The target was a nuclear transport factor 2 family protein.

Target sequence: MTTQEIANRLFELCKQGQSETAHNELYAAEAISTEKNMQGGLETATGMDAIREKNKKFQSMVEEVHGGYTNAPTVFGPYIFMEMGMDATMKGMGRMNMVEMCQYETKDGKIISERFFY

Starting nanobody sequence, numbered sequentially like the target: QVQLVESGGGMVQPGGSLRLSCAASGFTLDNYVFSWVRRAPGKGPEWVSYIVFFPGMEIYADSVKGRFTISRDNAKNTLYLQMNSLKPEDTALYYCARLPSIRSGSPSYWGQGTQVTVSS

Predicted starting complex, target first:
């Protein structure tokens, strides 16, 4: 799959609520997930077990979703960019307007890394 | 112009299953967060599930985790709630909602609801 084909498939599967299918089909087993931590440095989850666990932890913190959006992906070289926004009340932290750029890097027909900028 | 119409409700015995549908018209499902919300008799609204366009972001209330699955079919412009292992406490009027887009400032939109009754 080309990077554009991966981007299209990722977006379609997420729209359909088939996120586990997207992880199984499109991600390399050793894929990494990187975002900033609370201390201003970077936090990295390595491998799909860690990525799934990070997602489950985030889901458990959501108290209520008030709104959101995402844009169709844009491809540049081996990279996929998707803007995402979510207005949610998070347990213990109150209401947050979370807007981020999601970057996915592809290699050999798979996503090998994801990075969130905010 | 924007409409959401729920269907698929009905009576079912405990342990049974139903699939609710939410047909959208006047817009495509793209780029919106959707929710299923229920209102039991004499109680306030309770969100059941959200579908967010982000890998790993189908979110469920603790009371329905493992039993309910939110999904959508863009070709049919339709949102679904698959409800399994139904319990009497799931009896409620079920609504689908399109949540506000914080980028465009669009308002929320709600359907009129479909009744689910779980009893012997």
């Amino acid at each position: 799959m080309t990077t554009q084909e991966i981007a299209n498939r990722l977006f379609e599967l997420c729209k359909q609520g088939q996120s586990e299918t997207a992880h199984n089909e499109l991600y390399a087993a050793e894929a990494i997930s990187t975002e900033k931590n609370m201390q201003g440095g970077l936090e990295t989850a390595t491998g799909m077990d860690a990525i799934r666990e990070k997602n489950k932890k985030f889901q458990s913190m959501v108290e209520e979703v008030h709104g959101g959006y995402t844009n169709a992906p844009t491809v540049f070289g081996p990279y996929i960019f998707m803007e995402m926004g979510m207005d949610a009340t998070m347990k213990g932290m109150g209401r947050m307007n979370m807007v981020e750029m999601c970057q996915y890097e592809t290699k050999d027909g798979k996503i090998i890394s994801e990075r969130f900028f905010y | 112009q924007v409409q959401l119409v729920e269907s698929g409700g009905g009576m079912v015995q405990p342990g049974g299953s139903l699939r609710l549908s939410c047909a959208a018209s006047g817009f495509t499902l793209d780029n919106y967060v959707f929710s299923w919300v229920r209102r039991a008799p004499g109680k306030g609204p309770e969100w059941v599930s959200y579908i967010v366009f982000f890998p790993g972001m189908e979110i469920y209330a603790d009371s329905v985790k493992g039993r309910f699955t939110i999904s959508r079919d863009n070709a049919k412009n339709t949102l679904y709630l698959q409800m399994n292992s139904l319990k009497p406490e799931d009896t409620a009027l079920y609504y689908c909602a399109r949540l506000p887009s914080i980028r465009s400032g669009s308002p929320s939109y709600w359907g009129q609801g479909t009744q689910v009754t779980v009893s012997s």

Nothing was measured in a lab: every structure and outcome here is a computer prediction.

## Round 1: P55R

P55R replaced a proline in the binder's CDR2 loop. The starting design could not be placed reliably on the target, so the proline's contacts were unknown. Compared with that design, P55R produced much tighter predicted binding, and the variant became the current lead.

R55 formed salt bridges with target E35 and E100 and lay against target M84, E100 and F116. Pairing a long, positive side chain with two acids probably outweighed any repulsion from nearby target K54.

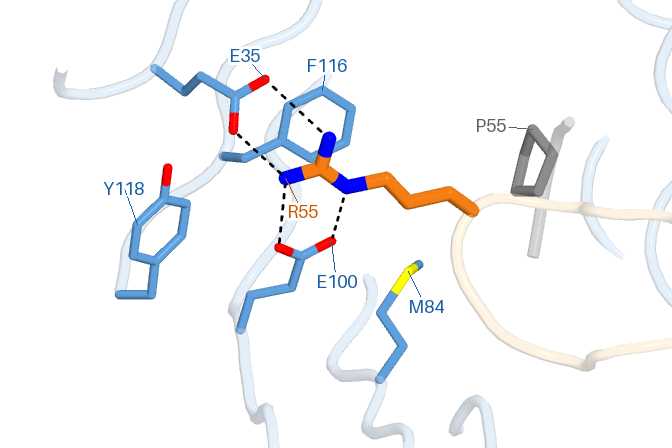
P55R near target E35, M84, E100 and F116, with the old binder laid onto the new pose (old side chain gray, new one orange, target residues blue). These views use one predicted model apiece and draw its polar contacts as dashes; the description keeps to bonds found in a majority of the models.

## Round 2: F53H and M57T

In CDR2, F53 had rested against target F11, C14, K15 and T70, and M57 against target F58, Q59 and M86. Introducing F53H and M57T greatly decreased predicted affinity, so neither was kept.

H53 retained a backbone hydrogen bond to target T70 and added a bond to the K15 backbone, but lost F11 and C14. T57 only grazed target G17 and Q59, and binder E58 lost its hydrogen bond to target S19. Reduced nonpolar contact was a plausible cause, though neither mutation could be blamed individually.

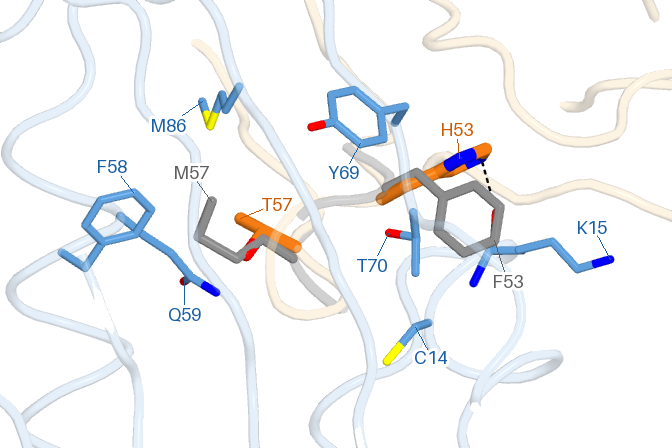
F53H and M57T with target C14, K15, F58, Q59, T70 and M86.

## Round 3: R55I

R55I put a branched hydrocarbon in place of the arginine that bridged target E35 and E100. Under this mutation, predicted affinity moved sharply downward, and R55 stayed.

The variant had no reliable binding orientation. Isoleucine cannot form salt bridges, which supported the idea that this acidic patch called for a positive partner.

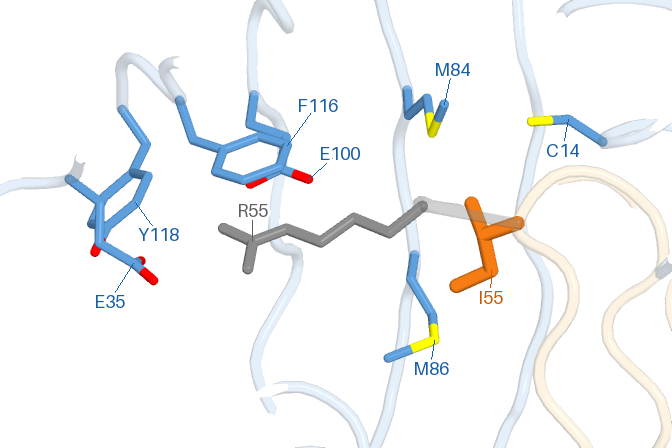
R55I with target E35, M84, E100 and F116.

## Round 4: Y50F and R55P

Y50F removed the hydroxyl from a CDR2 tyrosine that touched target V65 and hydrogen-bonded to its backbone. R55P removed the arginine paired with target E35 and E100. The combination was predicted to be strongly unfavorable and was dropped.

No dependable complex emerged. Losing the arginine might have been enough, since the starting design with P55 had behaved similarly, so the effect of Y50F remained unresolved.

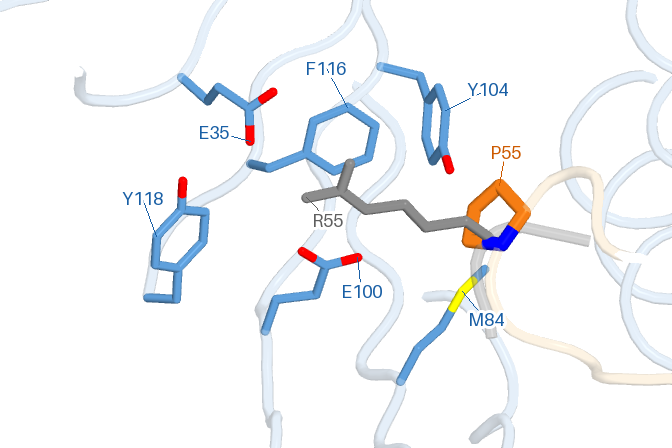
R55P with target E35, M84, E100 and F116.

## Round 5: F53S

F53S exchanged the ring lying against target F11, C14, K15 and T70 for a small polar side chain. When the binder carried it, predicted affinity rose greatly, and this variant became the current lead.

S53 kept the backbone hydrogen bond to target T70 and added bonds to both the backbone and side chain of that residue. Binder N31, I51 and F54 gained contact with target K15, Q16 and M98, respectively. Binder R55 no longer sat near target K54 and lost its packing against E100 while keeping the salt bridge. Binder E58 lost its bond to target S19.

Serine probably supplied a well-placed hydroxyl while letting its neighbors settle closer, which the bulkier histidine may have been unable to do.

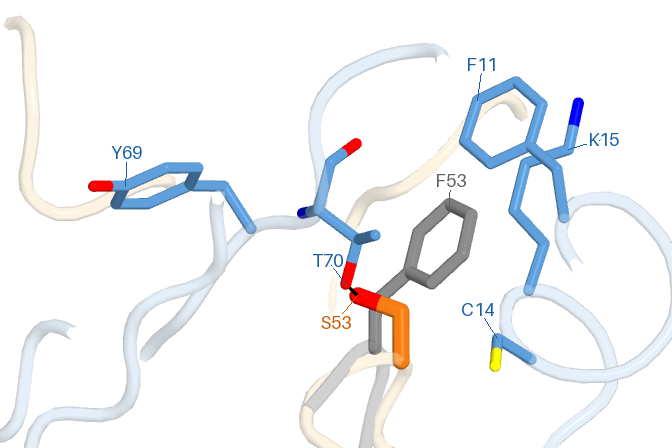
F53S with target F11, C14, K15 and T70.

## Round 6: I102V

I102V shortened a CDR3 side chain that covered target G67, G68, Y69, G85, M86 and D87. Compared with the current lead, it produced roughly equivalent predicted binding, and I102 was retained.

V102 made no consistent contact with the target. The contacts did not explain why that loss cost so little.

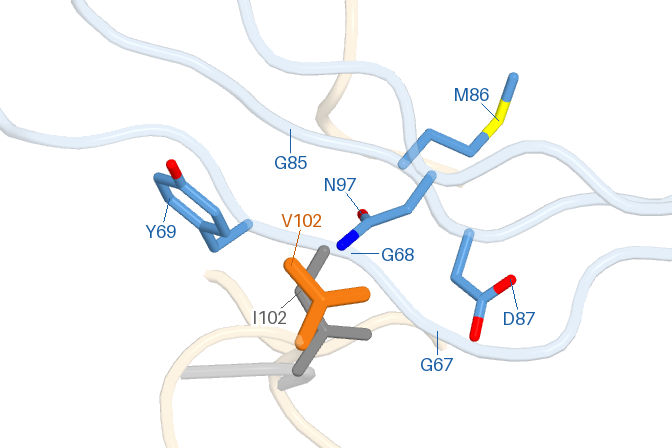
I102V with target G67, G68, Y69, G85, M86 and D87.

## Round 7: E58I and S101N

Binder E58 in CDR2 had leaned on target G17, while S101 in CDR3 had only brushed target G68 and Y69. Introducing E58I and S101N increased predicted affinity, and both entered the current lead.

I58 and N101 made the same contacts as their predecessors, leaving the gain unexplained. Removing a negative charge near a target rich in acidic residues might have helped, but neither mutation was tested alone.

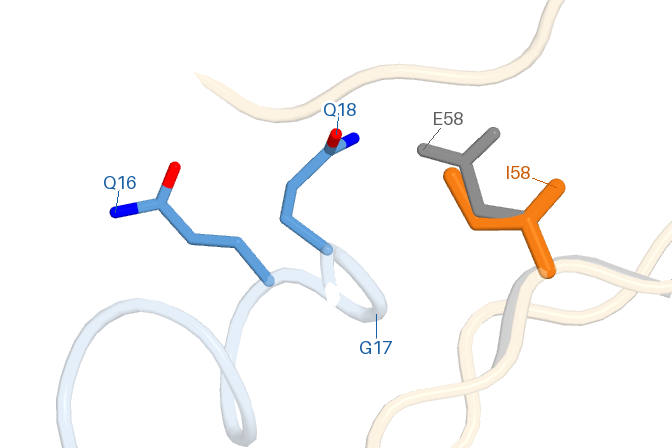
E58I with target Q16, G17 and Q18.

## Round 8: I58S

I58S placed serine where the binder's isoleucine met target G17. Under this mutation, predicted affinity hardly moved, so I58 stayed.

S58 hydrogen-bonded to the backbone of target G17 through both its backbone and its side chain, and binder G56 gained a backbone bond with target Q18. These bonds may merely have offset the lost packing and the cost of taking polar groups out of water.

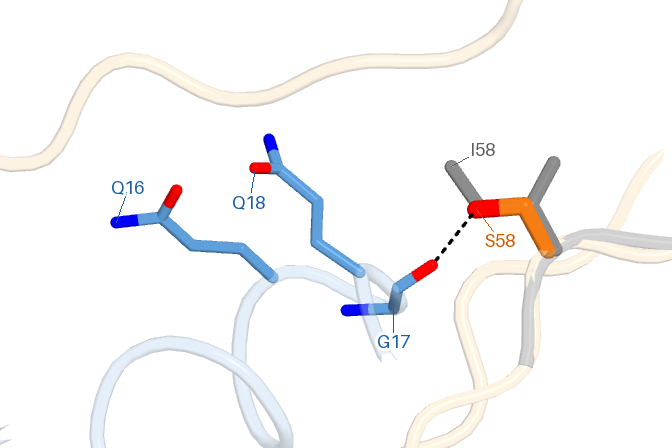
I58S with target Q16, G17 and Q18.

## Round 9: D30E

D30E lengthened an acidic CDR1 residue that made only glancing contact with target K15. The predicted effect on binding was essentially nil, and the mutation was not kept.

E30 likewise just skimmed the lysine. The extra reach created no salt bridge, suggesting that this position lay at the margin of the interface.

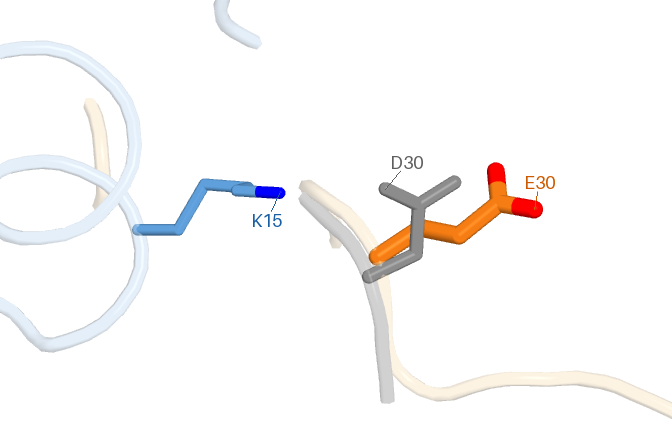
D30E with target K15.

## Round 10: L99I

L99I shifted the branch point of a CDR3 side chain nestled against target V65 and H66. With the binder carrying it, predicted affinity fell, and L99 was retained.

I99 touched target H66 but no longer V65. Neighboring binder P100 lost its backbone hydrogen bond with target G68, although framework W47 gained packing against target E63. Branching closer to the backbone probably disturbed the fit of the loop, even though the two residues are the same size.

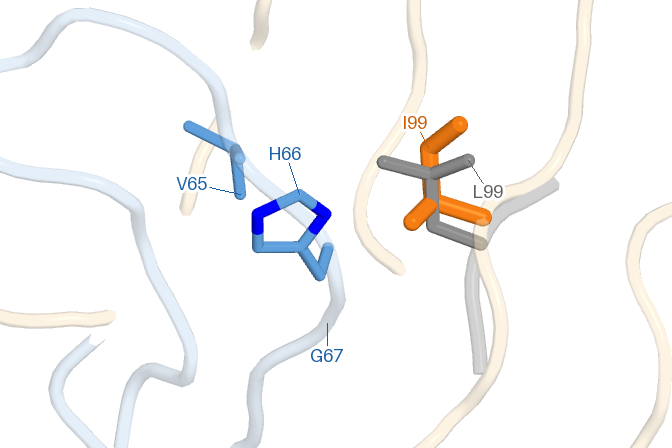
L99I with target V65, H66 and G67.

## Round 11: R103Y

R103Y replaced a CDR3 arginine that lay against target Y69 and formed a salt bridge with target E83. Set beside the current lead, it produced about the same predicted binding, and R103 stayed.

Y103 preserved the contact with target Y69 but not the salt bridge. This charge pair therefore seemed more dispensable than those at binder position 55.

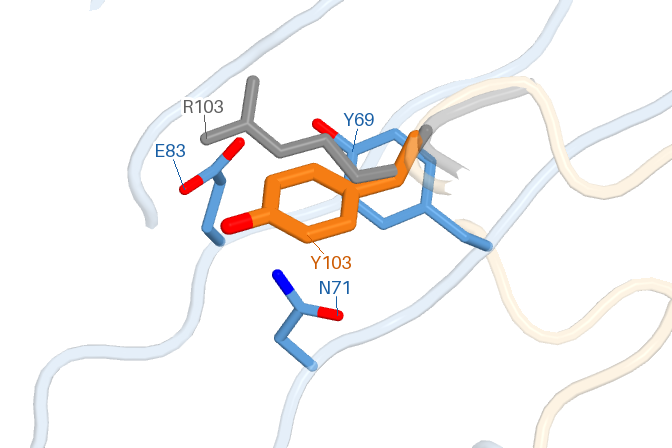
R103Y with target Y69, N71 and E83.

## Round 12: Y50F and F54K

Binder Y50 had hydrogen-bonded to the backbone of target V65, while F54 in CDR2 had sat among target F58, M84, G85, M86, M98 and E100. Introducing Y50F and F54K decreased predicted affinity severely, and both were discarded.

The variant could not be positioned with confidence. A charged lysine in a largely nonpolar patch could have been costly, as could the missing tyrosine hydroxyl, and this round did not separate the two.

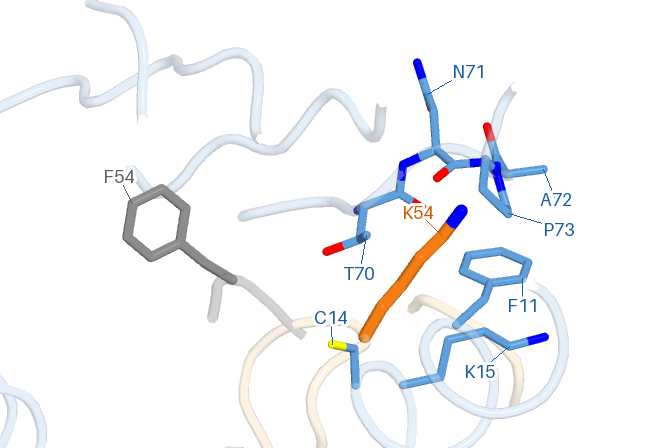
F54K, with the variant laid onto the earlier design's pose, near target F11, C14, K15 and T70.

## Round 13: Y50K

Y50K put a flexible, charged chain in place of the ring that rested on target V65 and bonded to its backbone. Under this mutation, predicted affinity moved steeply downward, so Y50 remained.

K50 still hydrogen-bonded to target V65 and added a salt bridge with target E64, but no longer packed against V65. Binder W47 lost its bond to target E63, and binder V52 and I59 lost contact with target M86 and V62, respectively. New contacts from binder V33 to target G67 and from M57 to target V62 apparently did not compensate. The ring probably helped to seat the surrounding residues.

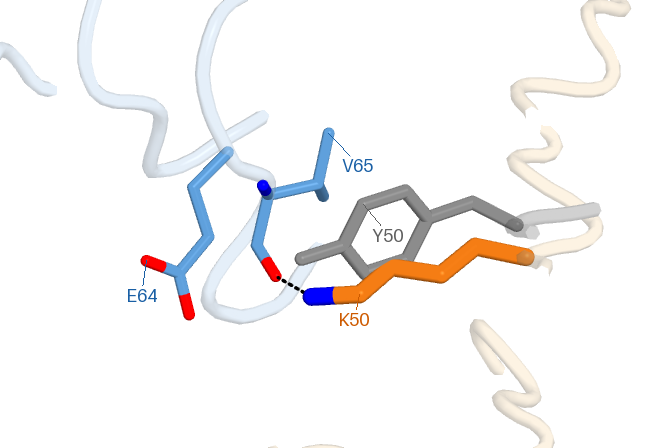
Y50K with target E64 and V65.

## Round 14: F54Q

F54Q substituted a polar amide for the ring surrounded by target F58, M84, G85, M86, M98 and E100. The change was predicted to be unfavorable for binding and was not carried forward.

Q54 stayed against target M84, G85 and M86 and made hydrogen bonds to T70 and E100, but lost F58 and M98. Binder R55 also came close to the positive target K54 again. The new bonds seemed a poor exchange for an aromatic ring in this methionine-rich patch.

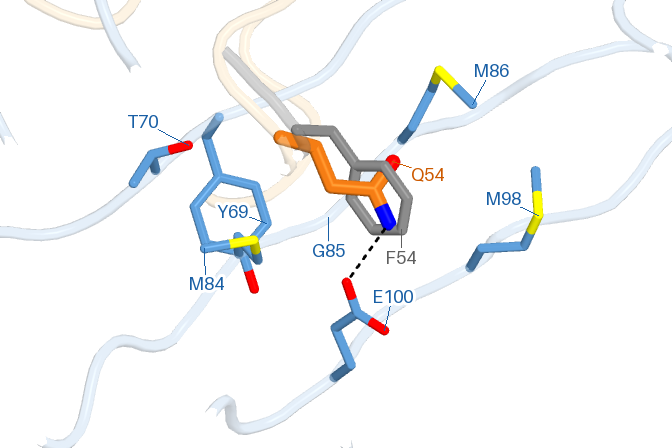
F54Q with target T70, M84, G85, M86, M98 and E100.

## Round 15: I58T

I58T made the binder residue touching target G17 smaller and more polar. When the binder carried it, predicted affinity held steady, and the current lead was unchanged.

T58 met target G17 just as isoleucine had, suggesting that this contact did not require a strongly hydrophobic side chain.

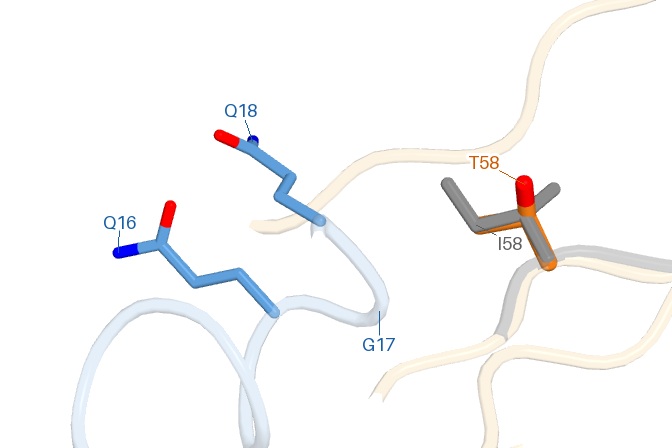
I58T with target Q16, G17 and Q18.

## Round 16: I58K

I58K brought a positive charge to the same position beside target G17. Compared with the current lead, it produced equivalent predicted binding, and I58 was kept.

K58 still lay against target G17. Binder Y50 gained contact with target E64, while binder V52 lost target M86. Since isoleucine, serine, threonine and lysine fared alike, the gain in round 7 probably came from removing glutamate, from S101N, or from both.

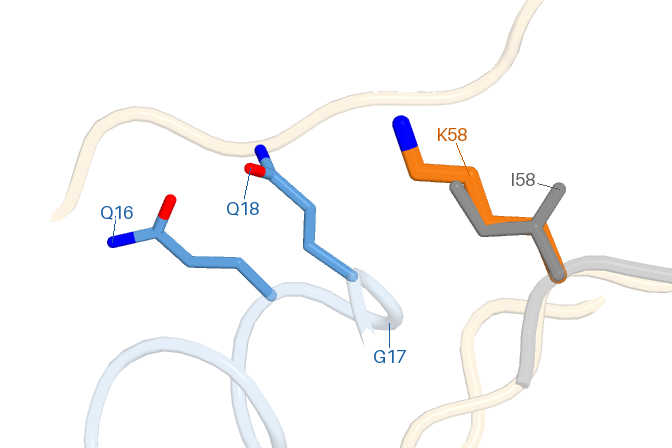
I58K with target Q16, G17 and Q18.

## The resulting design

The best design carried F53S, P55R, E58I and S101N. It had a confidently modelled interface and was predicted to bind far better than the start.

Final sequence: QVQLVESGGGMVQPGGSLRLSCAASGFTLDNYVFSWVRRAPGKGPEWVSYIVSFRGMIIYADSVKGRFTISRDNAKNTLYLQMNSLKPEDTALYYCARLPNIRSGSPSYWGQGTQVTVSS

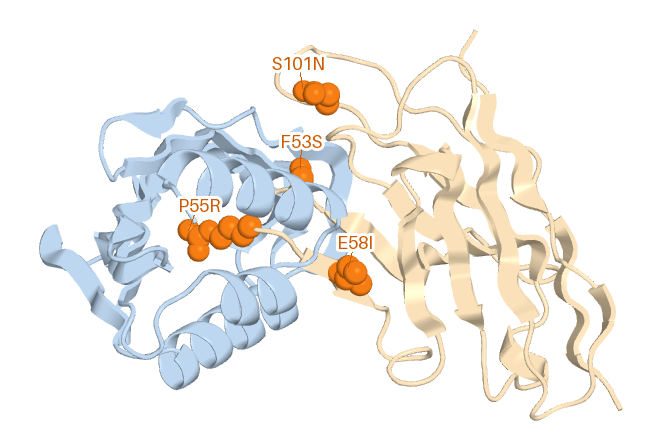
The whole final complex, with the target pale blue, the binder pale orange and the side chains that differ from the start as orange spheres.

## What the predictions favored

CDR2 carried much of the interface. The predictions favored arginine at binder position 55 to pair with target E35 and E100, and a small hydroxyl-bearing residue at 53 to bond with target T70. They also favored phenylalanine at 54 against the target's methionine-rich patch and tyrosine at 50 against target V65. In CDR3, leucine at 99 suited target V65 and H66.

Binder position 58 accepted varied non-acidic side chains, and D30E, I102V and R103Y made little difference. The changes to avoid were removing the charge at 55, replacing the rings at 50 or 54 with flexible polar chains, branching close to the backbone at 99, and combining F53H with M57T. At 50 and 54, added hydrogen bonds or salt bridges were not predicted to make up for lost aromatic packing.